Ranking nanobody variants against a spinach GOS9-like protein

The target is Protein GOS9-like from Spinacia oleracea: MAQLAAQSQGVEKYGPYGCQTGQPWSMMLEPCESLCELIIKTGAVVDSITFVTTKCRRKFGGNGGNAEHKVTLQCGEHVTNISGAIGEWHKNVDVTKLKIHTNLCKDGYGPYGGGPYTKYLYDFSSEVPSNGRVVGFFGTLENSYVQSIGLYVKKEC

The starting binder is this nanobody, numbered sequentially rather than by an antibody scheme: EVQLVESGGGVVQPGGSLRLSCAASGFGLNIDNMYWYRQAAGIERELIASISIGGSADYVDSVKGRFTISRDNSENTMYLQMNSLRAEDTGLYYCTALIEVTGTGVGEFEDYWGQGTLVTVSS

The predicted pose of the binder on its target:
């Protein structure tokens, strides 16, 4: 039902970036719901992401990570793209670095994560076109780490 | 069934103290961050304090130095010690927490809210 509803609304998936063997998650913004803050916990990898909206909080990931990064969005600020890196840590493939791009910070906040103990695999960038609007996020979790992340995008003709 | 229940609200004079409690009940709870919000009449709810599972606390400037948040993870209970209370502290105080969605085991957490406890600071 959710997959079919997303297709009927002209919503496209960008990503996911990373492996897809873990448990899927998704977070869709309702029409009157705005993203206020992202809280990203990291160590060598991205341990968790918390989405703070005008309506609620949703956290994906475990309690790990020795660093917490808050990306507080200002009035009129919205996420436009994500970028980062996928790497190997303790024989698991995870999102190791994450950068959040907005209309007010095009170079992005971050990157968050990464360290000397990860094996680099590849970089990613969502490359959402200027006529696209981020309406949600999705990904997978494995062993309580963020294994992959992607964007739901609604394009405007 | 997960429930958050606040207690300890009441009427107090300016300069006085109150201690709020928030007890989480339910089977097999895995509780992440916990928060206190307050809502004065005609104003949107505002976050006033937060505490991590490890006990790291944050406060908004208006309460820093006067309020102390703490938690007892063995009892699934959070506290707010409110000292040097002022008239502008009057409001409905809500407990909220990120609690793991049961049956997944993979770290998906959702927002849970209590019903609120009323604090009135008046001379």
């Amino acid at each position: 039902m959710a997959q079919l509803a997303a297709q009927s609304q002209g919503v496209e998936k960008y990503g996911p970036y990373g492996c897809q063997t873990g448990q899927p998650w998704s977070m869709m913004l309702e029409p009157c719901e705005s993203l206020c803050e992202l809280i990203i916990k990291t160590g060598a990898v991205v341990d968790s992401i918390t989405f703070v909206t005008t309506k609620c909080r949703r956290k994906f990931g475990g309690n790990g990570g020795n660093a917490e990064h808050k990306v507080t969005l200002q009035c009129g600020e919205h996420v436009t793209n994500i970028s980062g890196a996928i790497g190997e840590w303790h024989k698991n493939v995870d999102v190791t670095k994450l950068k959040i791009h907005t209309n007010l910070c095009k170079d992005g906040y971050g990157p968050y994560g990464g360290g000397p103990y990860t094996k680099y695999l590849y970089d990613f960038s969502s490359e959402v076109p200027s006529n696209g609007r981020v309406v949600g996020f999705f990904g997978t979790l494995e062993n309580s780490y963020v294994q992959s992340i992607g964007l739901y995008v609604k394009k405007e003709c | 069934e997960v429930q958050l229940v606040e207690s300890g609200g009441g009427v107090v004079q300016p300069g006085g103290s109150l201690r709020l409690s928030c007890a989480a009940s339910g089977f097999g709870l895995n509780i992440d961050n916990m928060y206190w919000y307050r809502q004065a009449a005609g104003i949107e709810r505002e976050l006033i304090a937060s505490i991590s599972i490890g006990g790291s606390a944050d406060y908004v400037d208006s309460v820093k130095g006067r309020f102390t948040i703490s938690r007892d993870n063995s009892e699934n209970t959070m506290y707010l010690q409110m000292n040097s209370l002022r008239a502008e502290d009057t409001g409905l105080y809500y407990c909220t927490a990120l609690i793991e969605v049961t049956g997944t085991g993979v770290g998906e957490f959702e927002d849970y809210w209590g019903q609120g406890t009323l604090v009135t600071v008046s001379s």

All structures and binding changes here are computed predictions, not laboratory measurements.

Y35E replaces the binder's CDR1 Tyr35, which rests against target Arg57. What, in brief, is the predicted consequence for binding? A steep decline from the starting design. The candidate has no reliable pose. Glutamate could in principle pair with arginine, so the broad face of the ring probably matters more here than an opposite charge.

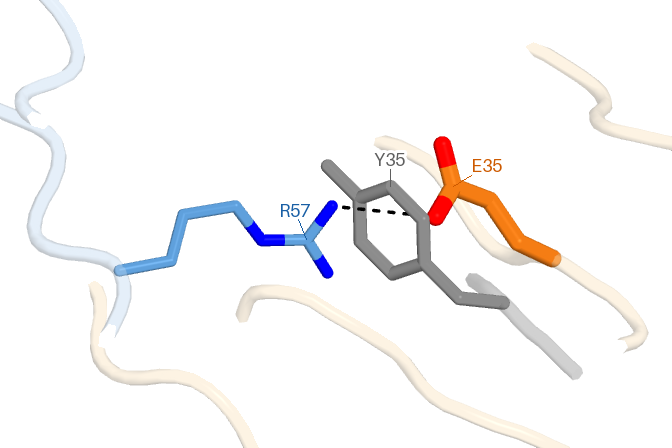
Y35E beside target Arg57, with the old side chain gray, the new one orange and the target blue. Throughout, dashed lines are the polar contacts of just the one model drawn; the discussion ignores those that don't recur across predictions.

Also in CDR1, Asp32 lies against target Lys59 and forms a salt bridge with it. How does D32Y fare compared with the starting design? Far worse, the prediction says. No convincing complex forms, plausibly because a bulky, neutral ring cannot balance the lysine's charge.

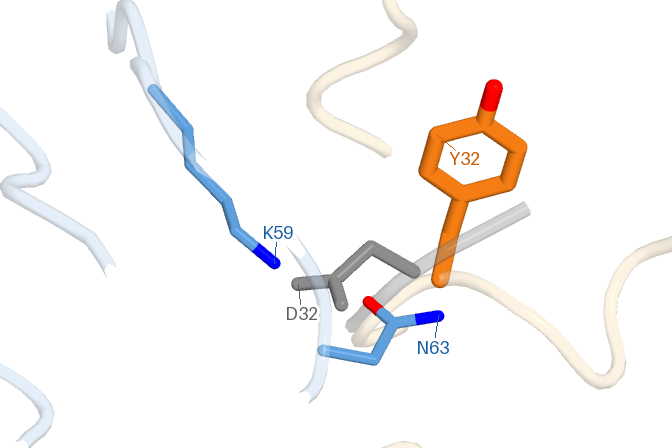
D32Y laid onto the earlier pose, with target Lys59 and Asn63.

In CDR3, Asp111 contacts target Arg57 and hydrogen-bonds to its backbone. Is the D111G candidate a weaker or stronger partner? Much weaker, it appears from the modelling, which cannot place it with confidence. Glycine can still make backbone hydrogen bonds, so the missing side chain or the added flexibility is the likely cause.

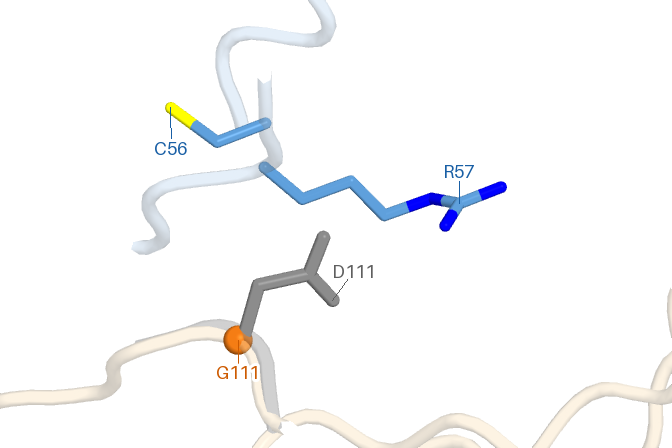
D111G superimposed on the earlier pose, with target Cys56 and Arg57.

The binder's CDR3 Phe109 presses on target Lys59, and their backbones share a hydrogen bond. Does F109H do anything to binding? Yes, it is predicted to weaken it greatly. The pose becomes uncertain. Histidine's smaller, more polar ring may be a poor cover for the lysine's hydrocarbon stem.

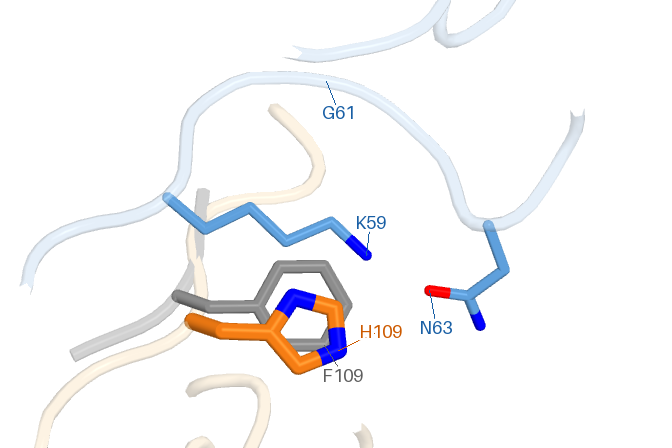
F109H with target Lys59, Gly61 and Asn63.

Y35T+D111N changes two binder residues that meet target Arg57, the tyrosine leaning on it and the aspartate bonded to its backbone. Would this disrupt binding? Yes, predicted binding is severely disrupted, and no dependable pose emerges. Losing the ring, the charge or both could be responsible. The starting sequence remains the working design.

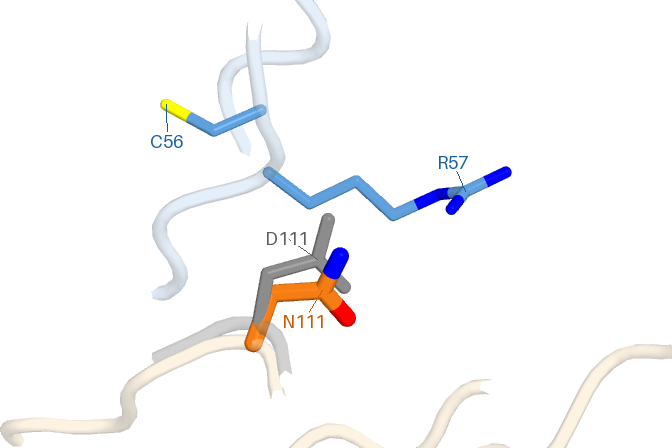
D111N overlaid on the earlier pose, with target Cys56 and Arg57.

D58E+E108R alters the binder's CDR2 Asp58, which just grazes target Lys70, and its CDR3 Glu108, which forms a salt bridge with target Arg58 and lies on target Phe60. Does the pair hurt or help? It helps predicted binding, and both replacements enter the working design. Binder Glu58 now makes a salt bridge with Lys70, presumably through its extra reach, while binder Arg108 keeps the Phe60 contact without the bridge to Arg58. Because they arrive together, neither replacement can be credited alone.

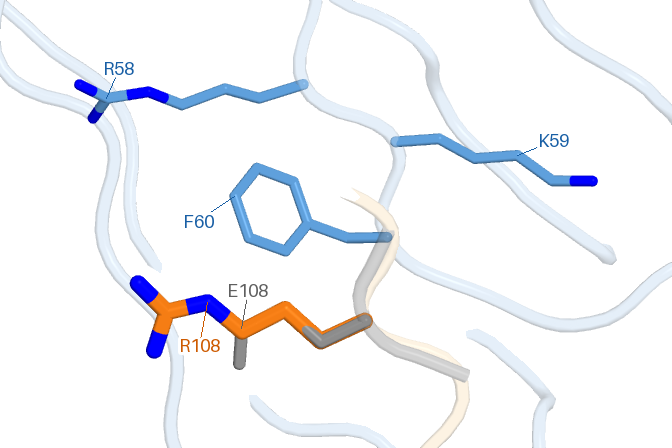
E108R with target Arg58, Lys59 and Phe60.

R108I replaces the binder's new arginine, which sits against target Phe60. What is the predicted consequence, in short? A large improvement, and Ile108 is carried forward. It still contacts Phe60, suggesting that this aromatic patch suits a compact hydrophobic side chain better than either charged one. Elsewhere, target Arg57 gains a hydrogen bond from binder Tyr35 and loses a salt bridge it had with binder Asp111 in the preceding design.

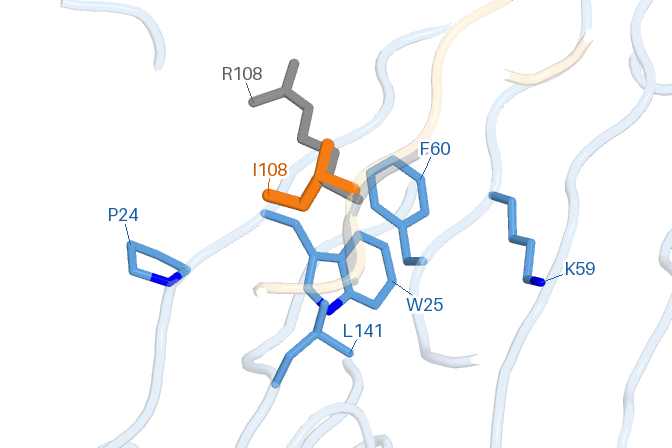
R108I among target Pro24, Trp25, Lys59, Phe60 and Leu141.

F109Y adds a hydroxyl to the CDR3 ring lying on target Lys59. How does this candidate fare against the working design? About equally in the prediction, so Phe109 stays. Tyrosine preserves both the packing and the backbone hydrogen bond with Lys59, which suggests that the shared six-membered ring is what counts.

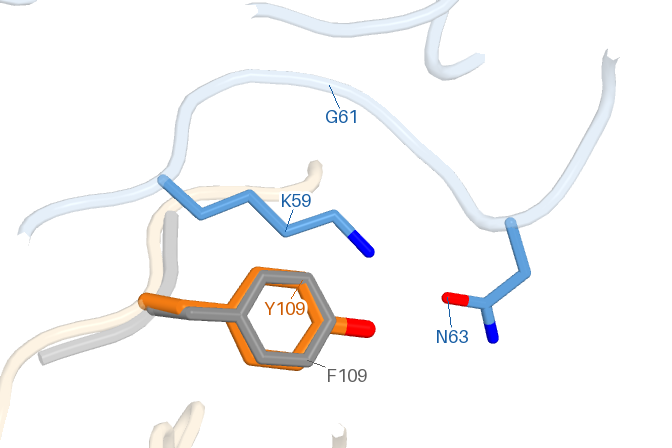
F109Y with target Lys59, Gly61 and Asn63.

Leu98, in CDR3, nestles against target Arg57 and Lys59. Does L98D make a weaker or stronger partner? A far weaker one, as computed. The binder adopts a different pose, with its Asp98 touching target Gly62 and Ser144 and hydrogen-bonding to the backbone of target Asn63. Although the original neighbours are positive, their hydrocarbon stems seem to need a nonpolar partner here.

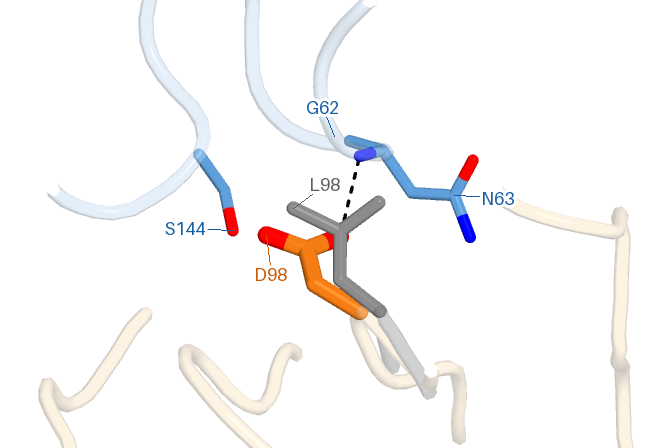
L98D with target Gly62, Asn63 and Ser144, the old binder laid onto the new pose.

The binder's Gly107, in CDR3, shares a backbone hydrogen bond with target Gly61. Does G107L affect binding at all? Yes, it weakens predicted binding. Leucine keeps that bond and adds contacts with target Gly61 and Ser144, but the backbone of binder Gly105 loses its hydrogen bond to Ser144. A side chain here may push the neighbouring loop out of place.

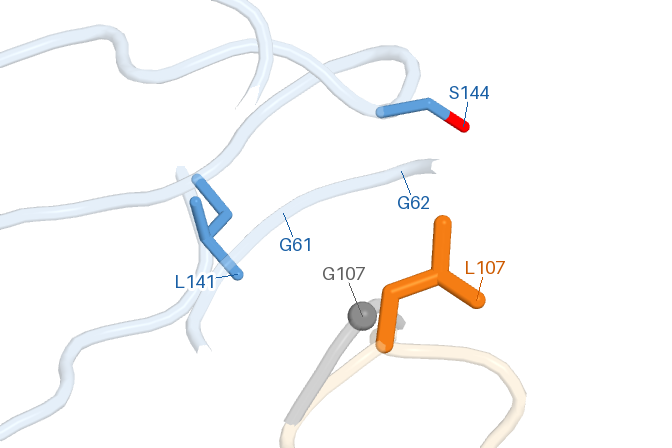
G107L with target Gly61, Gly62, Leu141 and Ser144.

E110K reverses the charge of CDR3 Glu110, which only brushes target Arg57. Would it disrupt binding? No, it is predicted to enhance binding, and Lys110 joins the working design. The lysine lies along target Arg58, and binder Asp111 gains a salt bridge with that arginine. Simple charge matching would favor glutamate, so the benefit may come from packing and a better placed neighbour.

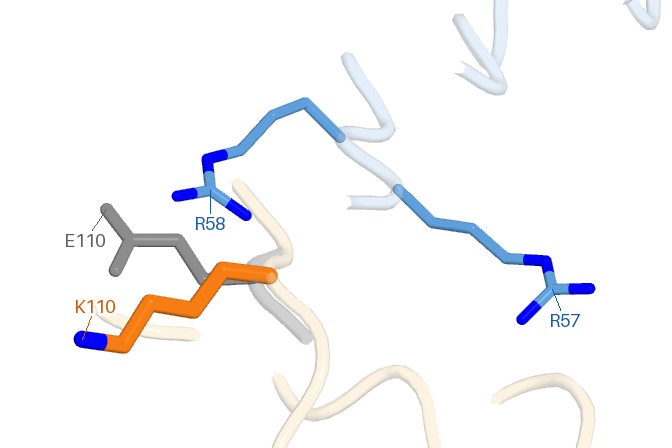
E110K with target Arg57 and Arg58.

The backbone of CDR3 Gly105 hydrogen-bonds to target Ser144. Does G105S hurt or help? Neither, by the prediction, and glycine is retained. Serine makes no consistent contact with the target, so that hydrogen bond appears dispensable, and its loss alone probably does not explain the G107L result.

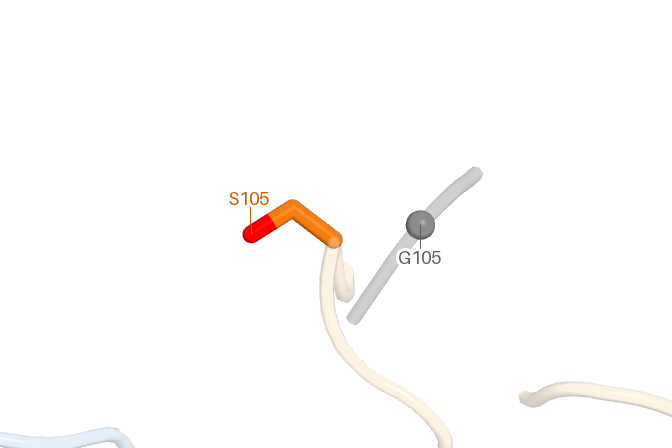
G105S, the old binder laid onto the new pose, with no target residue near enough to draw.

G107K puts a long, positive side chain on the CDR3 glycine that pairs with the backbone of target Gly61. What, briefly, is the expected effect on binding? A sharp decline, with no trustworthy pose. As with leucine, bulk or reduced backbone freedom may distort the loop, and the charge could add to the cost.

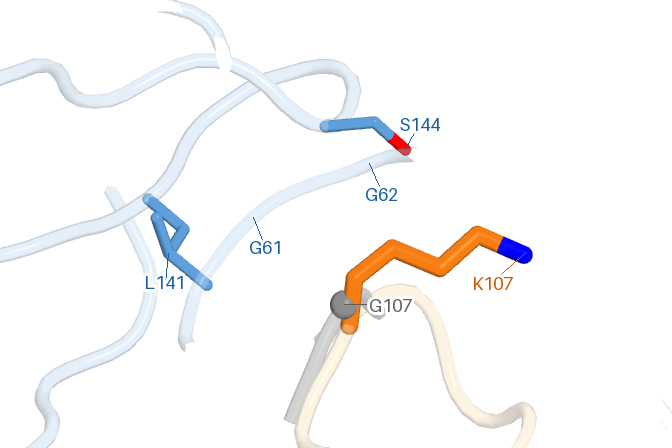
G107K with target Gly61, Gly62, Leu141 and Ser144.

F109L exchanges the binder's ring on target Lys59 for a branched aliphatic side chain. How does it compare with the working design? It is predicted to fare far worse. Leucine still touches Lys59 and keeps the backbone hydrogen bond, so the contacts do not explain the drop. Taken with histidine and tyrosine, it suggests a need for a large aromatic face.

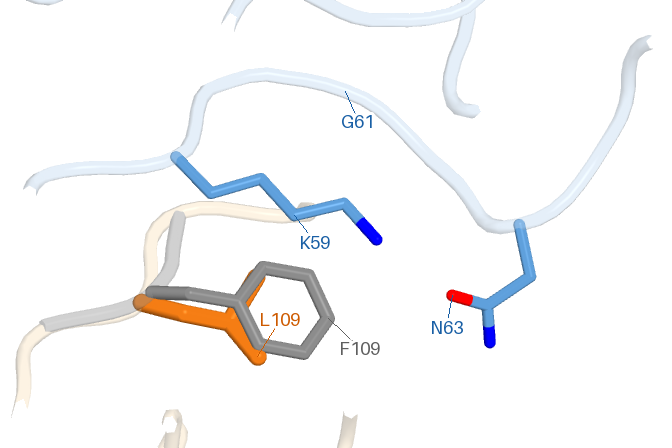
F109L with target Lys59, Gly61 and Asn63.

L98W+D111I changes binder Leu98, set against target Arg57 and Lys59, and binder Asp111, which now touches target Cys56 and Arg57, bonds to the latter's backbone and pairs with target Arg58. Is this candidate a weaker or stronger partner? Much weaker, the calculation suggests, and its placement is unresolved. Tryptophan may crowd the site and isoleucine cannot form a salt bridge, but their effects cannot be separated.

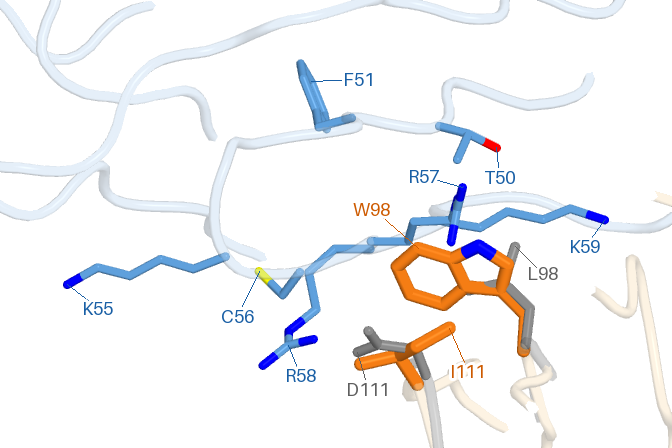
L98W+D111I laid onto the earlier pose, with target residues including Cys56, Arg57, Arg58 and Lys59.

Asn30, in CDR1, makes only glancing contact with target Asn63. Does N30I do anything to binding? Not really: it is predicted to be neutral and is not kept. Ile30 finds no lasting partner, although binder Ile108 picks up a contact with target Trp25. Position 30 is probably too peripheral to matter much.

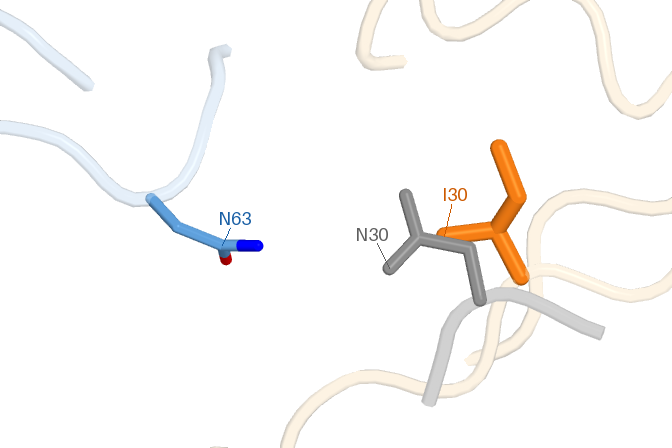
N30I with target Asn63.

V106S+F109Y adds hydroxyls at two CDR3 positions, where Val106 meets target Gln23 and Phe109 meets target Lys59. Would the pair disrupt binding? No, modelled binding looks undisturbed, and the working design is unchanged. Ser106 only skims target Gln23 and Leu141, while Tyr109 keeps the packing and backbone bond with Lys59. Since F109Y alone is also neutral, the valine contact seems to contribute little.

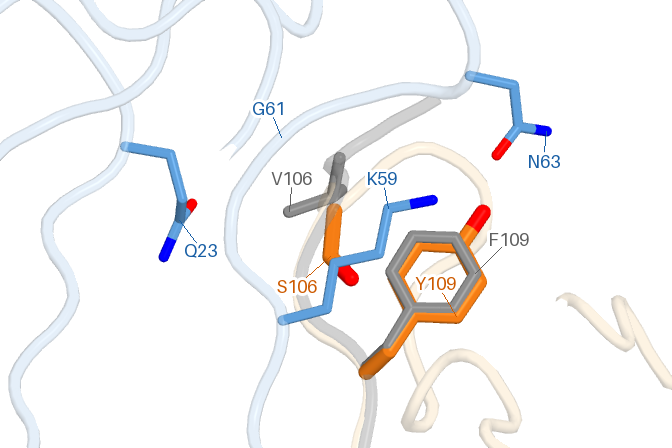
V106S+F109Y with target Gln23, Lys59, Gly61 and Asn63.

The best design overall carries D58E+E108I+E110K, has a confidently predicted interface and ranks far above the start: EVQLVESGGGVVQPGGSLRLSCAASGFGLNIDNMYWYRQAAGIERELIASISIGGSAEYVDSVKGRFTISRDNSENTMYLQMNSLRAEDTGLYYCTALIEVTGTGVGIFKDYWGQGTLVTVSS

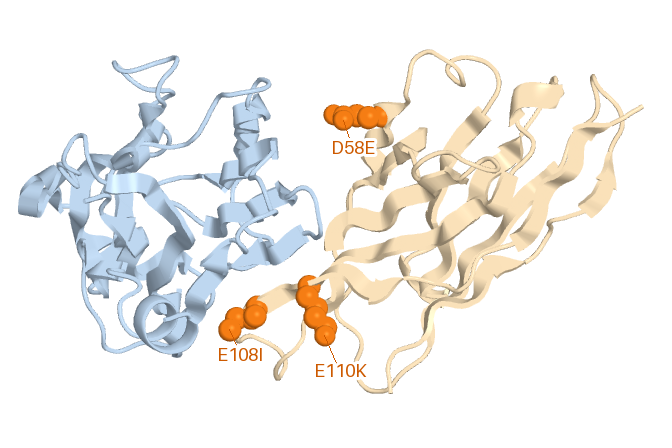
The final complex, with the target pale blue, the binder pale orange and side chains that differ from the start as orange spheres.

The predictions favor a binder whose CDR3 runs along the target from Arg57 to Gly61, held by backbone hydrogen bonds from binder Gly107, Phe109 and Asp111. On the binder, they favor glycine at 107, hydrophobic isoleucine at 108 against target Phe60, and phenylalanine or tyrosine at 109 against target Lys59. Lysine at 110 and aspartate at 111 both engage target Arg58.

Around that stretch, the favored binder covers target Arg57 with Tyr35 and Leu98, along with the untested framework Tyr37, and pairs its Asp32 with target Lys59. Binder Glu58 reaches target Lys70, though its separate value is unknown. Binder positions 30, 105 and 106 tolerate the replacements tried. The predictions argue against bulky side chains at 107, histidine or leucine at 109, and removing the acids at 32 or 111. They also disfavor trading the packing residues at 35 or 98 for acids, however positive the facing surface looks.